# A minibinder against a PadR family transcriptional regulator

The target, a PadR family regulator from Alphaproteobacteria, possibly one domain of it: MTRTRVPSPQTKKILSALLDEGDRGDYGYELIRRLGIKSGTLYPILMRLADQGFMEAEWRDPSPPGRPPRQVYRLTARGVELARQNPPELGRNVRASTGPATA

The starting 91-residue minibinder: ESELARKVIAFMPSEEEIKGYGMLSDVWDEAARTGRLPDKEELSNVFSPKDLELFIRAFKRALKKETNPSMRKMLRAQIRFARRVLRKLRQ

Predicted starting complex, target first:
Amino acid sequence: MTRTRVPSPQTKKILSALLDEGDRGDYGYELIRRLGIKSGTLYPILMRLADQGFMEAEWRDPSPPGRPPRQVYRLTARGVELARQNPPELGRNVRASTGPATA
Amino acid sequence: ESELARKVIAFMPSEEEIKGYGMLSDVWDEAARTGRLPDKEELSNVFSPKDLELFIRAFKRALKKETNPSMRKMLRAQIRFARRVLRKLRQ
Repeated sequence: MTRTRVPSPQTKKILSALLDEGDRGDYGYELIRRLGIKSGTLYPILMRLADQGFMEAEWRDPSPPGRPPRQVYRLTARGVELARQNPPELGRNVRASTGPATA
Repeated sequence: ESELARKVIAFMPSEEEIKGYGMLSDVWDEAARTGRLPDKEELSNVFSPKDLELFIRAFKRALKKETNPSMRKMLRAQIRFARRVLRKLRQ
């Protein structure tokens, strides 16, 4: 089956951020802060990624006790593949990176 | 997972509110680390005042049913924190 849909620029950024965290995953507030996006943008994307099997959410107990638990988001194996195939747009960098070519 | 989260989630009407609840904990952790709430602009990226009003309503409903003193203390602390955030958003 040919995949014809390309993730949106914001989805690509979220995928990249989650890919960087690996199995550890990331918290919603951290994604908002690091990526400069709003929760109203983040949540629909996370819900779609979860519905499509690319991402999962897990409740984790905070430390110290007495605070609400936190929700951690991480990519599934399918999500890792999607993220690697759809890196964020980098075409306007004035200083081009040679990282992938030198690895 | 978390016993408290499960009890509070039962009183939230939508998945968006449930997901937003986890971010309240994230903001709390940040505030504890820095000793102050994030700025109004940063908080507005995470919550609307309506979100906080819904969280507080859910916490109060859970508190009405909860008999465990430790859990009641935790719920009251969550209400106090949510009210702090709401007040900051309305400044």

The binder's second helix lies across the target's Tyr29, Tyr43 and Arg67–Arg70 stretch, while its N-terminal end reaches target Trp59 and Pro69. Every structure and outcome here is computed, not measured. Each round mutates the incumbent, the best design so far. Residues are the binder's unless assigned to the target.

## Round 1: Glu1Met and Met23Ile

With Glu1Met and Met23Ile, predicted binding weakens. Position 1 still rests on target Trp59. In helix 2, Met23 reaches target Gly28, Ile32 and Tyr43, whereas the shorter, branched isoleucine keeps only Tyr43, a possible source of the loss.

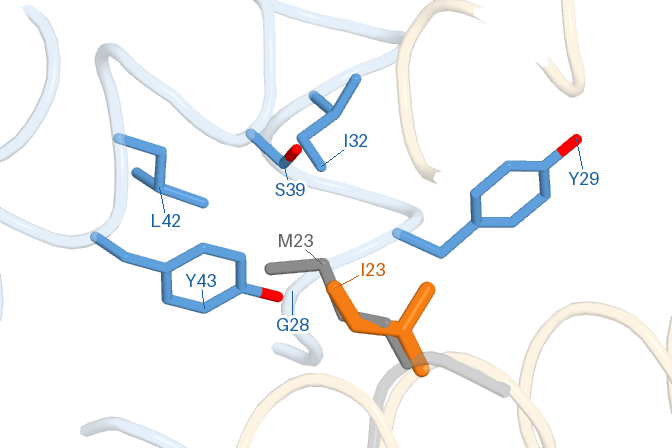
Met23Ile near target Gly28, Ile32 and Tyr43, with the old side chain gray, the new one orange and target residues blue. The close-ups each come from a single predicted structure, whose polar contacts are dashed; only those that persist from model to model count as bonds in the text.

## Round 2: Ile18Met, Gly20Glu and Asp26Ile

The modelled interaction of the Ile18Met, Gly20Glu and Asp26Ile variant is far weaker than the incumbent's. No reliable pose emerges. All three lie in helix 2, where Asp26 hydrogen-bonds to the backbone of target Gly28 and Tyr29 and pairs with target Arg70. Isoleucine can do neither, making it the likeliest suspect.

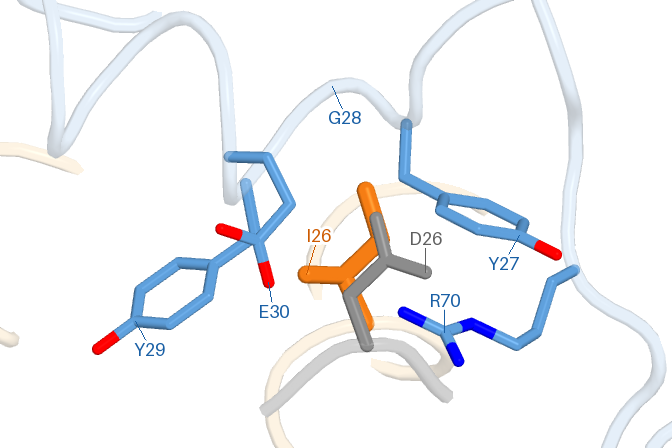
Asp26Ile laid onto the earlier pose, beside target Gly28, Tyr29 and Arg70.

## Round 3: Ala5Gly, Lys19Arg and Phe47Lys

The predicted grip of the Ala5Gly, Lys19Arg and Phe47Lys variant loosens sharply. Its placement is uncertain. In the incumbent, Ala5 meets target Pro69, Lys19 lies against target Tyr43 and Met47, and Phe47 grazes target Ser39. Glycine in a helix and a charge replacing an aromatic ring could both unsettle the fold.

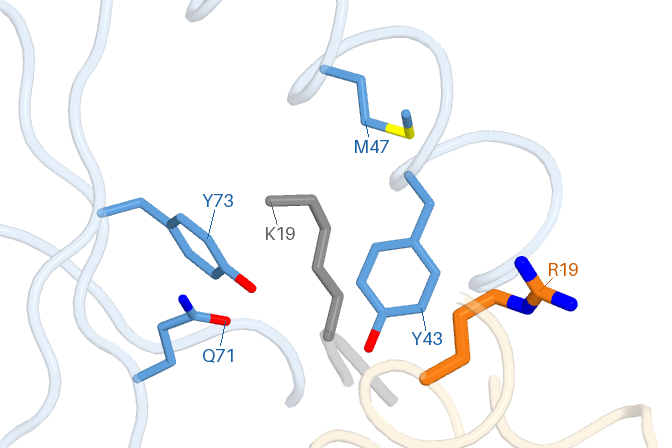
Lys19Arg laid onto the earlier pose, near target Tyr43 and Met47.

## Round 4: Tyr21Trp and Asp29Glu

Tyr21Trp with Asp29Glu is predicted to bind better than the incumbent, and both are carried forward. Trp21 offers a broader ring to the same target residues, Trp59, Pro68 and Pro69, and prolines stack well on aromatics. Glu29 keeps the salt bridge to target Arg67 but only packs against target Arg70. Ser2 gains a hydrogen bond to target Asp61. Neither mutation can be credited alone.

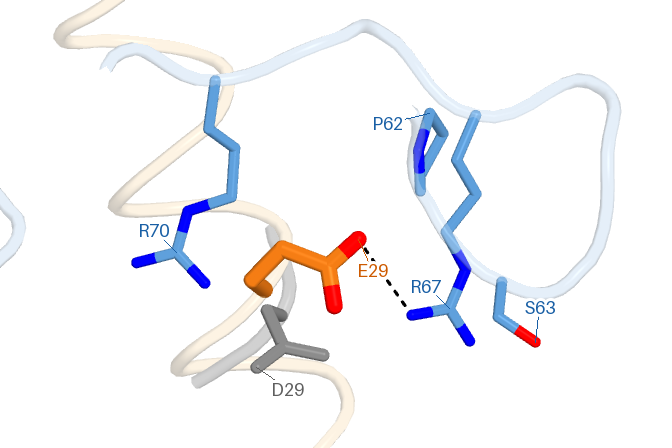
Asp29Glu beside target Arg67 and Arg70.

## Round 5: Glu42Ser

Following Glu42Ser, the target is expected to be bound far less well. In helix 3, Glu42 only brushes target Tyr29 and Arg33, and serine still brushes Tyr29. Trp21 loses target Pro68, while Met23 gains packing. Lost attraction to target Arg33 may contribute, but the contacts do not explain so large a drop.

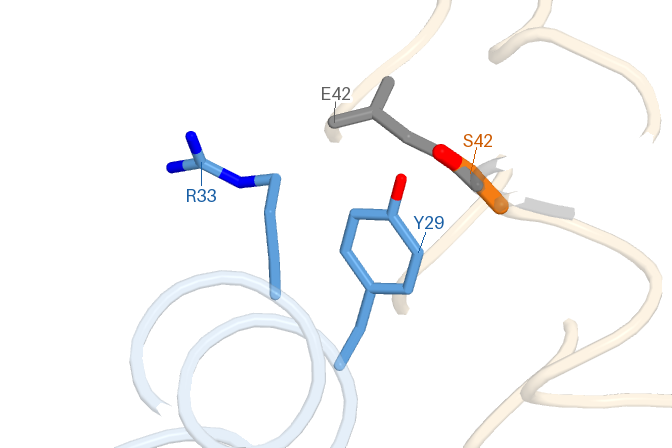
Glu42Ser near target Tyr29 and Arg33.

## Round 6: Asn45Glu

Prediction places Asn45Glu below the incumbent. Asn45, in helix 3, packs against target Lys38 and forms a backbone hydrogen bond with target Ser39. Glutamate loses both and merely skims target Gly40. No salt bridge forms, so a nearby lysine seems insufficient to make an acid suitable here.

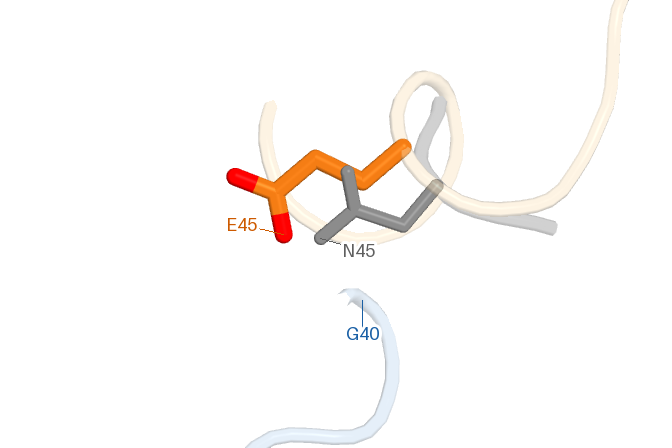
Asn45Glu near target Gly40, with the old binder laid onto the new pose.

## Round 7: Ser2Arg and Pro38Val

With Ser2Arg and Pro38Val, computed binding weakens greatly. Arg2 bonds to target Asp61 through backbone, without the salt bridge its charge might suggest. Position 38 still grazes target Tyr29, but Val27 loses that ring. Removing a proline may relax the loop that helps position the neighbouring helices.

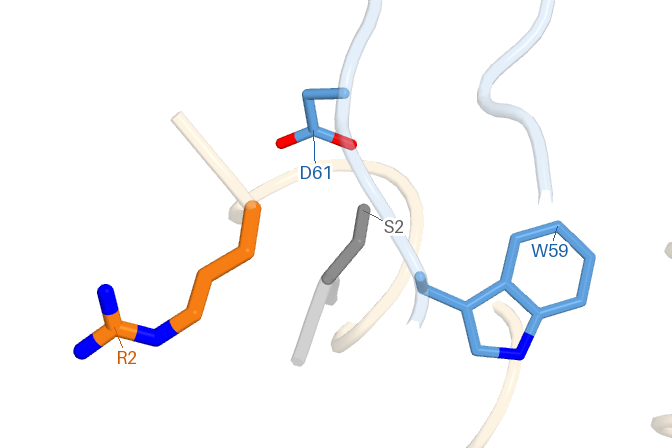
Ser2Arg near target Trp59 and Asp61.

## Round 8: Val8Ile, Ala32Gln and Met74His

The Val8Ile, Ala32Gln and Met74His variant loses much of the incumbent's predicted strength. The pose shifts, and none of the new residues holds a stable contact. Val8 had packed on target Pro69, Ala32 had brushed target Arg67, and Met74, in helix 5, had covered target Gly66 to Pro68. Flexible methionine may follow that loop better than histidine.

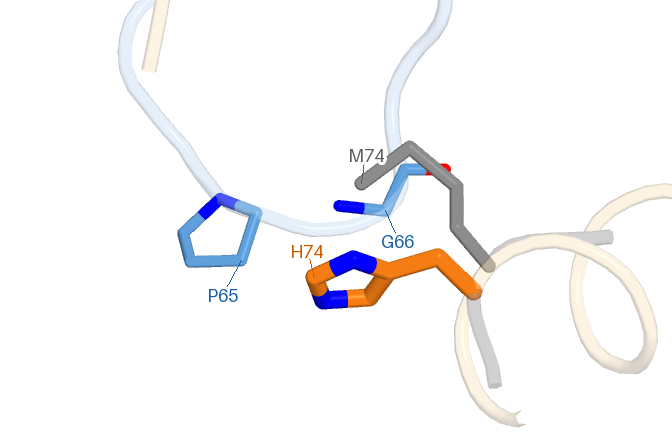
Met74His near target Pro65 and Gly66, with the old binder laid onto the new pose.

## Round 9: Glu1Met and Gln78Tyr

The modelled grip of the Glu1Met and Gln78Tyr variant loosens. Met1 packs more fully on target Trp59, and Tyr78 keeps glutamine's contact with target Pro68. However, Ile18 loses target Trp59 and Trp21 loses target Pro68, so the new side chains may displace useful packing.

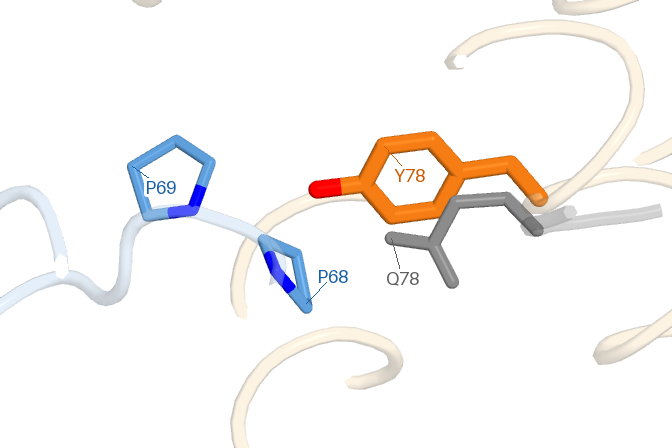
Gln78Tyr beside target Pro68 and Pro69.

## Round 10: Glu1Leu, Glu29Asp and Glu42Ala

The combination of Glu1Leu, Glu29Asp and Glu42Ala is expected to bind worse than the incumbent. Leu1 packs on target Trp59 and Asp29 restores the salt bridge to target Arg70, while Ala42 leaves the interface and Met74 loses target Pro68. The decline is milder than with Glu42Ser, so losing that acid does not always carry a large penalty.

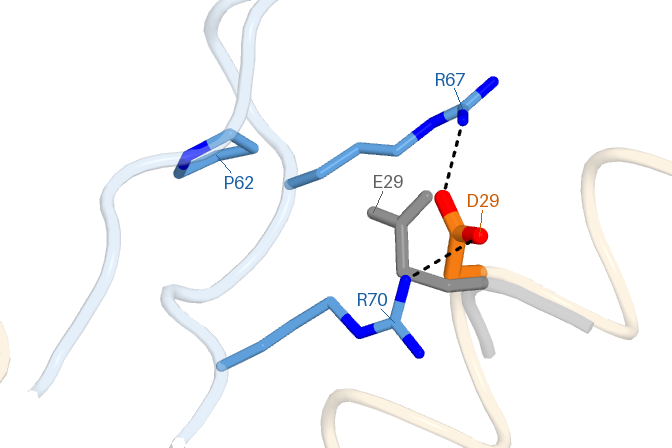
Glu29Asp beside target Arg67 and Arg70.

## Round 11: Glu1Phe, Val8Thr and Glu29Arg

Following Glu1Phe, Val8Thr and Glu29Arg, the target is predicted to be bound less well. Phe1 gains packing on target Trp59 and Pro69, but Thr8 loses Pro69 and the pose shifts. Arg29 replaces a salt bridge with a positive charge near target Arg67 and Arg70, which probably repels them.

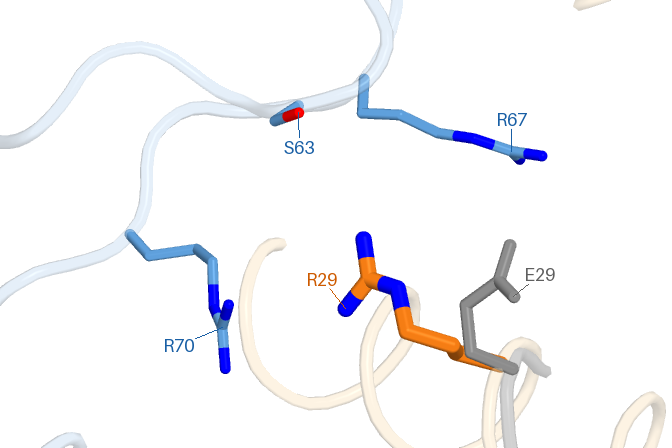
Glu29Arg near target Arg67 and Arg70, with the old binder laid onto the new pose.

## Round 12: Ser2His, Ser25Thr and Val46Ile

Modelling places Ser2His, Ser25Thr and Val46Ile far below the incumbent. His2 and Thr25 preserve their predecessors' contacts. Ile46, however, gives up valine's packing on target Tyr29 and Ile32 and its backbone bond to target Ser39, which it now only rests against. The pose shifts, suggesting little room for an extra carbon.

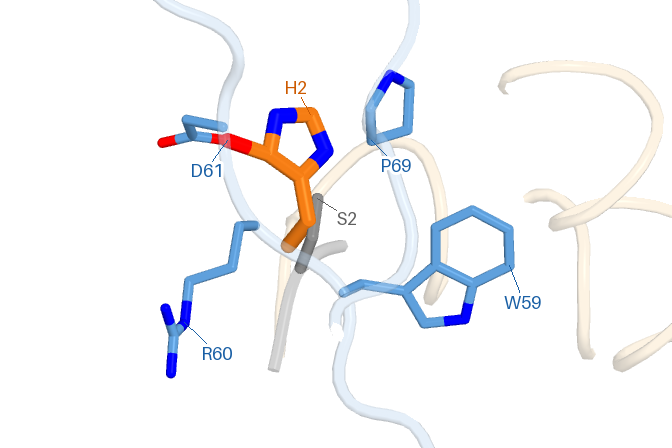
Ser2His near target Trp59 and Asp61.

## Round 13: Gly22Leu

With Gly22Leu, predicted binding improves, and this variant becomes the incumbent. Gly22 scarcely reaches target Trp59, whereas leucine packs against target Trp59, Arg70 and Gln71. It apparently fills vacant space and may also steady helix 2. The gain comes despite Trp21 losing target Trp59 and Ser25 losing its bond to the target Pro69 backbone.

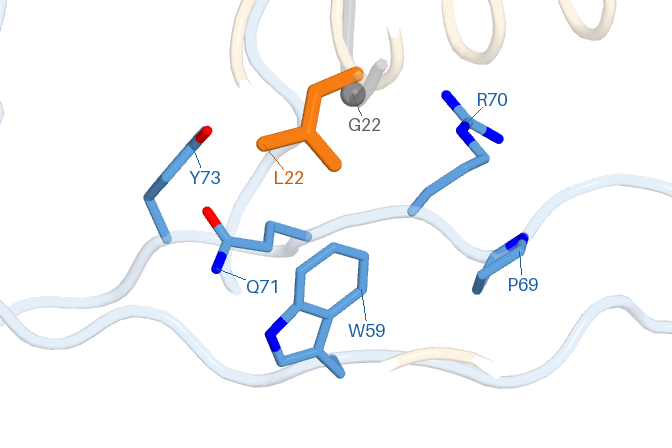
Gly22Leu among target Trp59, Arg70 and Gln71.

## Round 14: Glu30Phe, Asn45Tyr and Leu54Phe

The computed interaction of the Glu30Phe, Asn45Tyr and Leu54Phe variant gains strength, and all three are retained. Phe30 packs on target Tyr29 and Arg33, giving up a salt bridge but removing an acid near target Glu30, which now pairs with binder Arg33. Tyr45 keeps the backbone bond to target Ser39 and spreads over target Gly36, Ile37 and Lys38. Phe54 makes no stable target contact. Their separate contributions are unresolved.

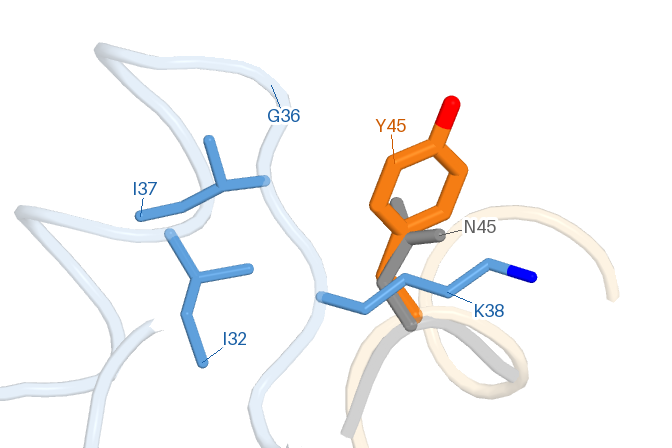
Asn45Tyr beside target Gly36, Ile37 and Lys38.

## Round 15: Pro38Asp and Gln78Ile

The expected grip of the Pro38Asp and Gln78Ile variant loosens. Asp38 adds a hydrogen bond to target Tyr29 and a salt bridge to target Arg33, and Ile78 stays on target Pro68, though Ser25 loses target Arg70. The contacts hardly explain the decline, but proline's rigidity may outweigh the new polar bonds.

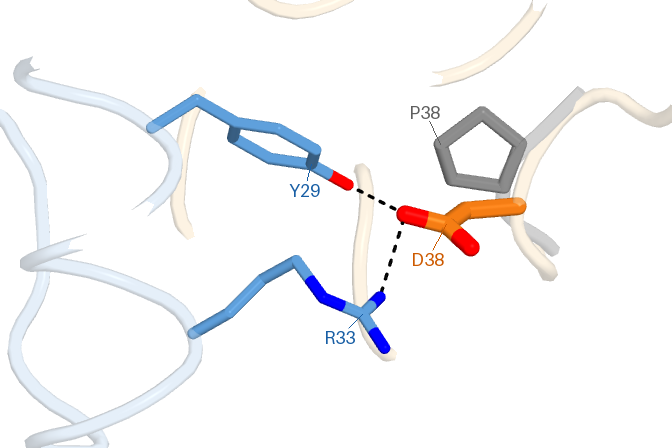
Pro38Asp beside target Tyr29 and Arg33.

## Round 16: Glu1Val and Val27Ala

Glu1Val with Val27Ala is predicted to bind far worse than the incumbent. Val1 packs on target Trp59. Ala27 still touches target Tyr29, but its smaller side chain may leave a gap there. Tyr45 also loses target Ile37, and Met74 loses target Pro69.

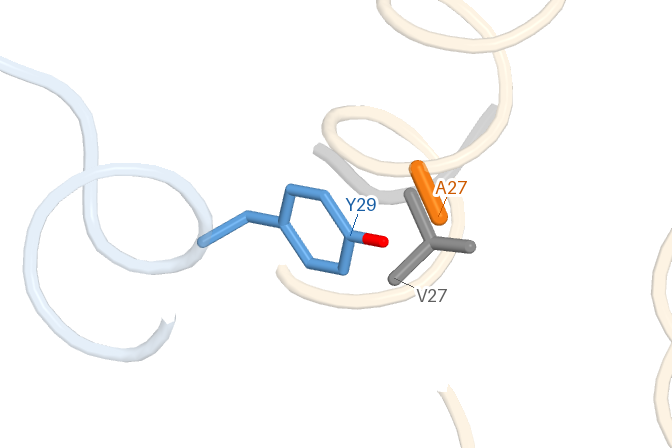
Val27Ala against target Tyr29.

## Round 17: Ser2Ala and Tyr45Asp

Following Ser2Ala and Tyr45Asp, predicted binding is much poorer. Ala2 lacks serine's hydroxyl and holds target Asp61 only through backbone. Asp45 keeps its backbone bond to target Ser39 but loses all the ring's packing on target Gly36 to Lys38. As in round 6, an acid appears ill suited here.

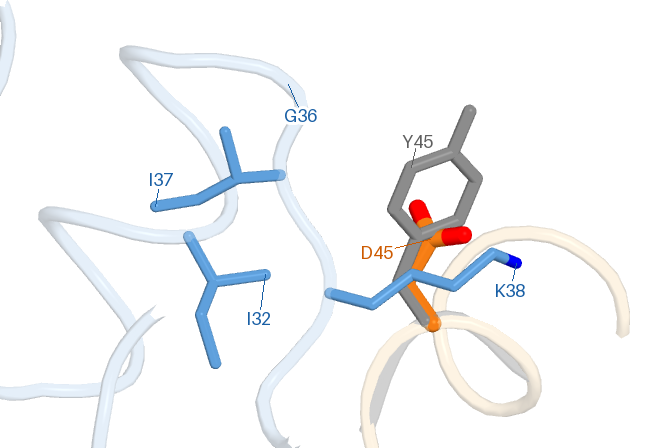
Tyr45Asp near target Gly36, Ile37 and Lys38.

## The resulting design

The best design comes from round 14: ESELARKVIAFMPSEEEIKGWLMLSDVWEFAARTGRLPDKEELSYVFSPKDLEFFIRAFKRALKKETNPSMRKMLRAQIRFARRVLRKLRQ

It carries Tyr21Trp, Gly22Leu, Asp29Glu, Glu30Phe, Asn45Tyr and Leu54Phe. It is predicted to bind far better than the starting design, with a confidently modelled interface.

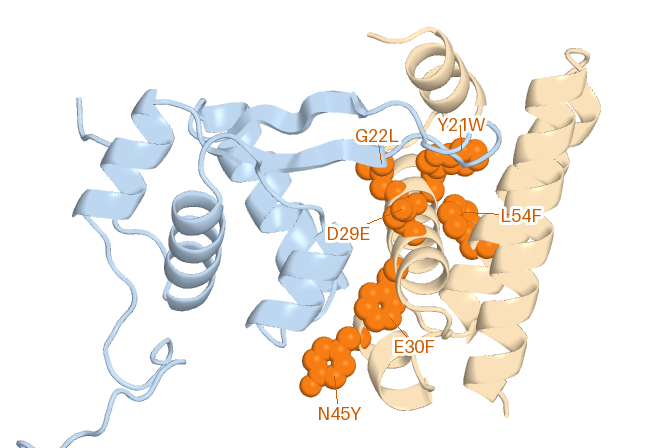
The final complex, with the target pale blue, the binder pale orange and side chains that differ from the start as orange spheres.

## What this target wants

The predictions favor an interface carried by helix 2, with acids facing the target's Arg67 and Arg70. Asp26 also bonds to the target backbone, and Glu29 supplies a second salt bridge. Around them, Leu22 fills the space beside target Trp59, the only improvement traced to a single mutation, and Trp21 and Met74 cover the target's proline-rich loop.

Around target Tyr29, the models favor valines at 27 and 46, phenylalanine at 30 and proline at 38. They also favor tyrosine at 45 against target Gly36 to Lys38, methionine at 23, and retaining Ser2, Val8 and Glu42, although most of this evidence comes from combined mutations.

The predictions argue against an acid at 45, a positive charge at 29, a nonpolar residue at 26 and resizing the valines beside target Tyr29. No variant with a hydrophobic residue at position 1 improves on its incumbent. Added contacts seem useful mainly when the existing packing largely survives.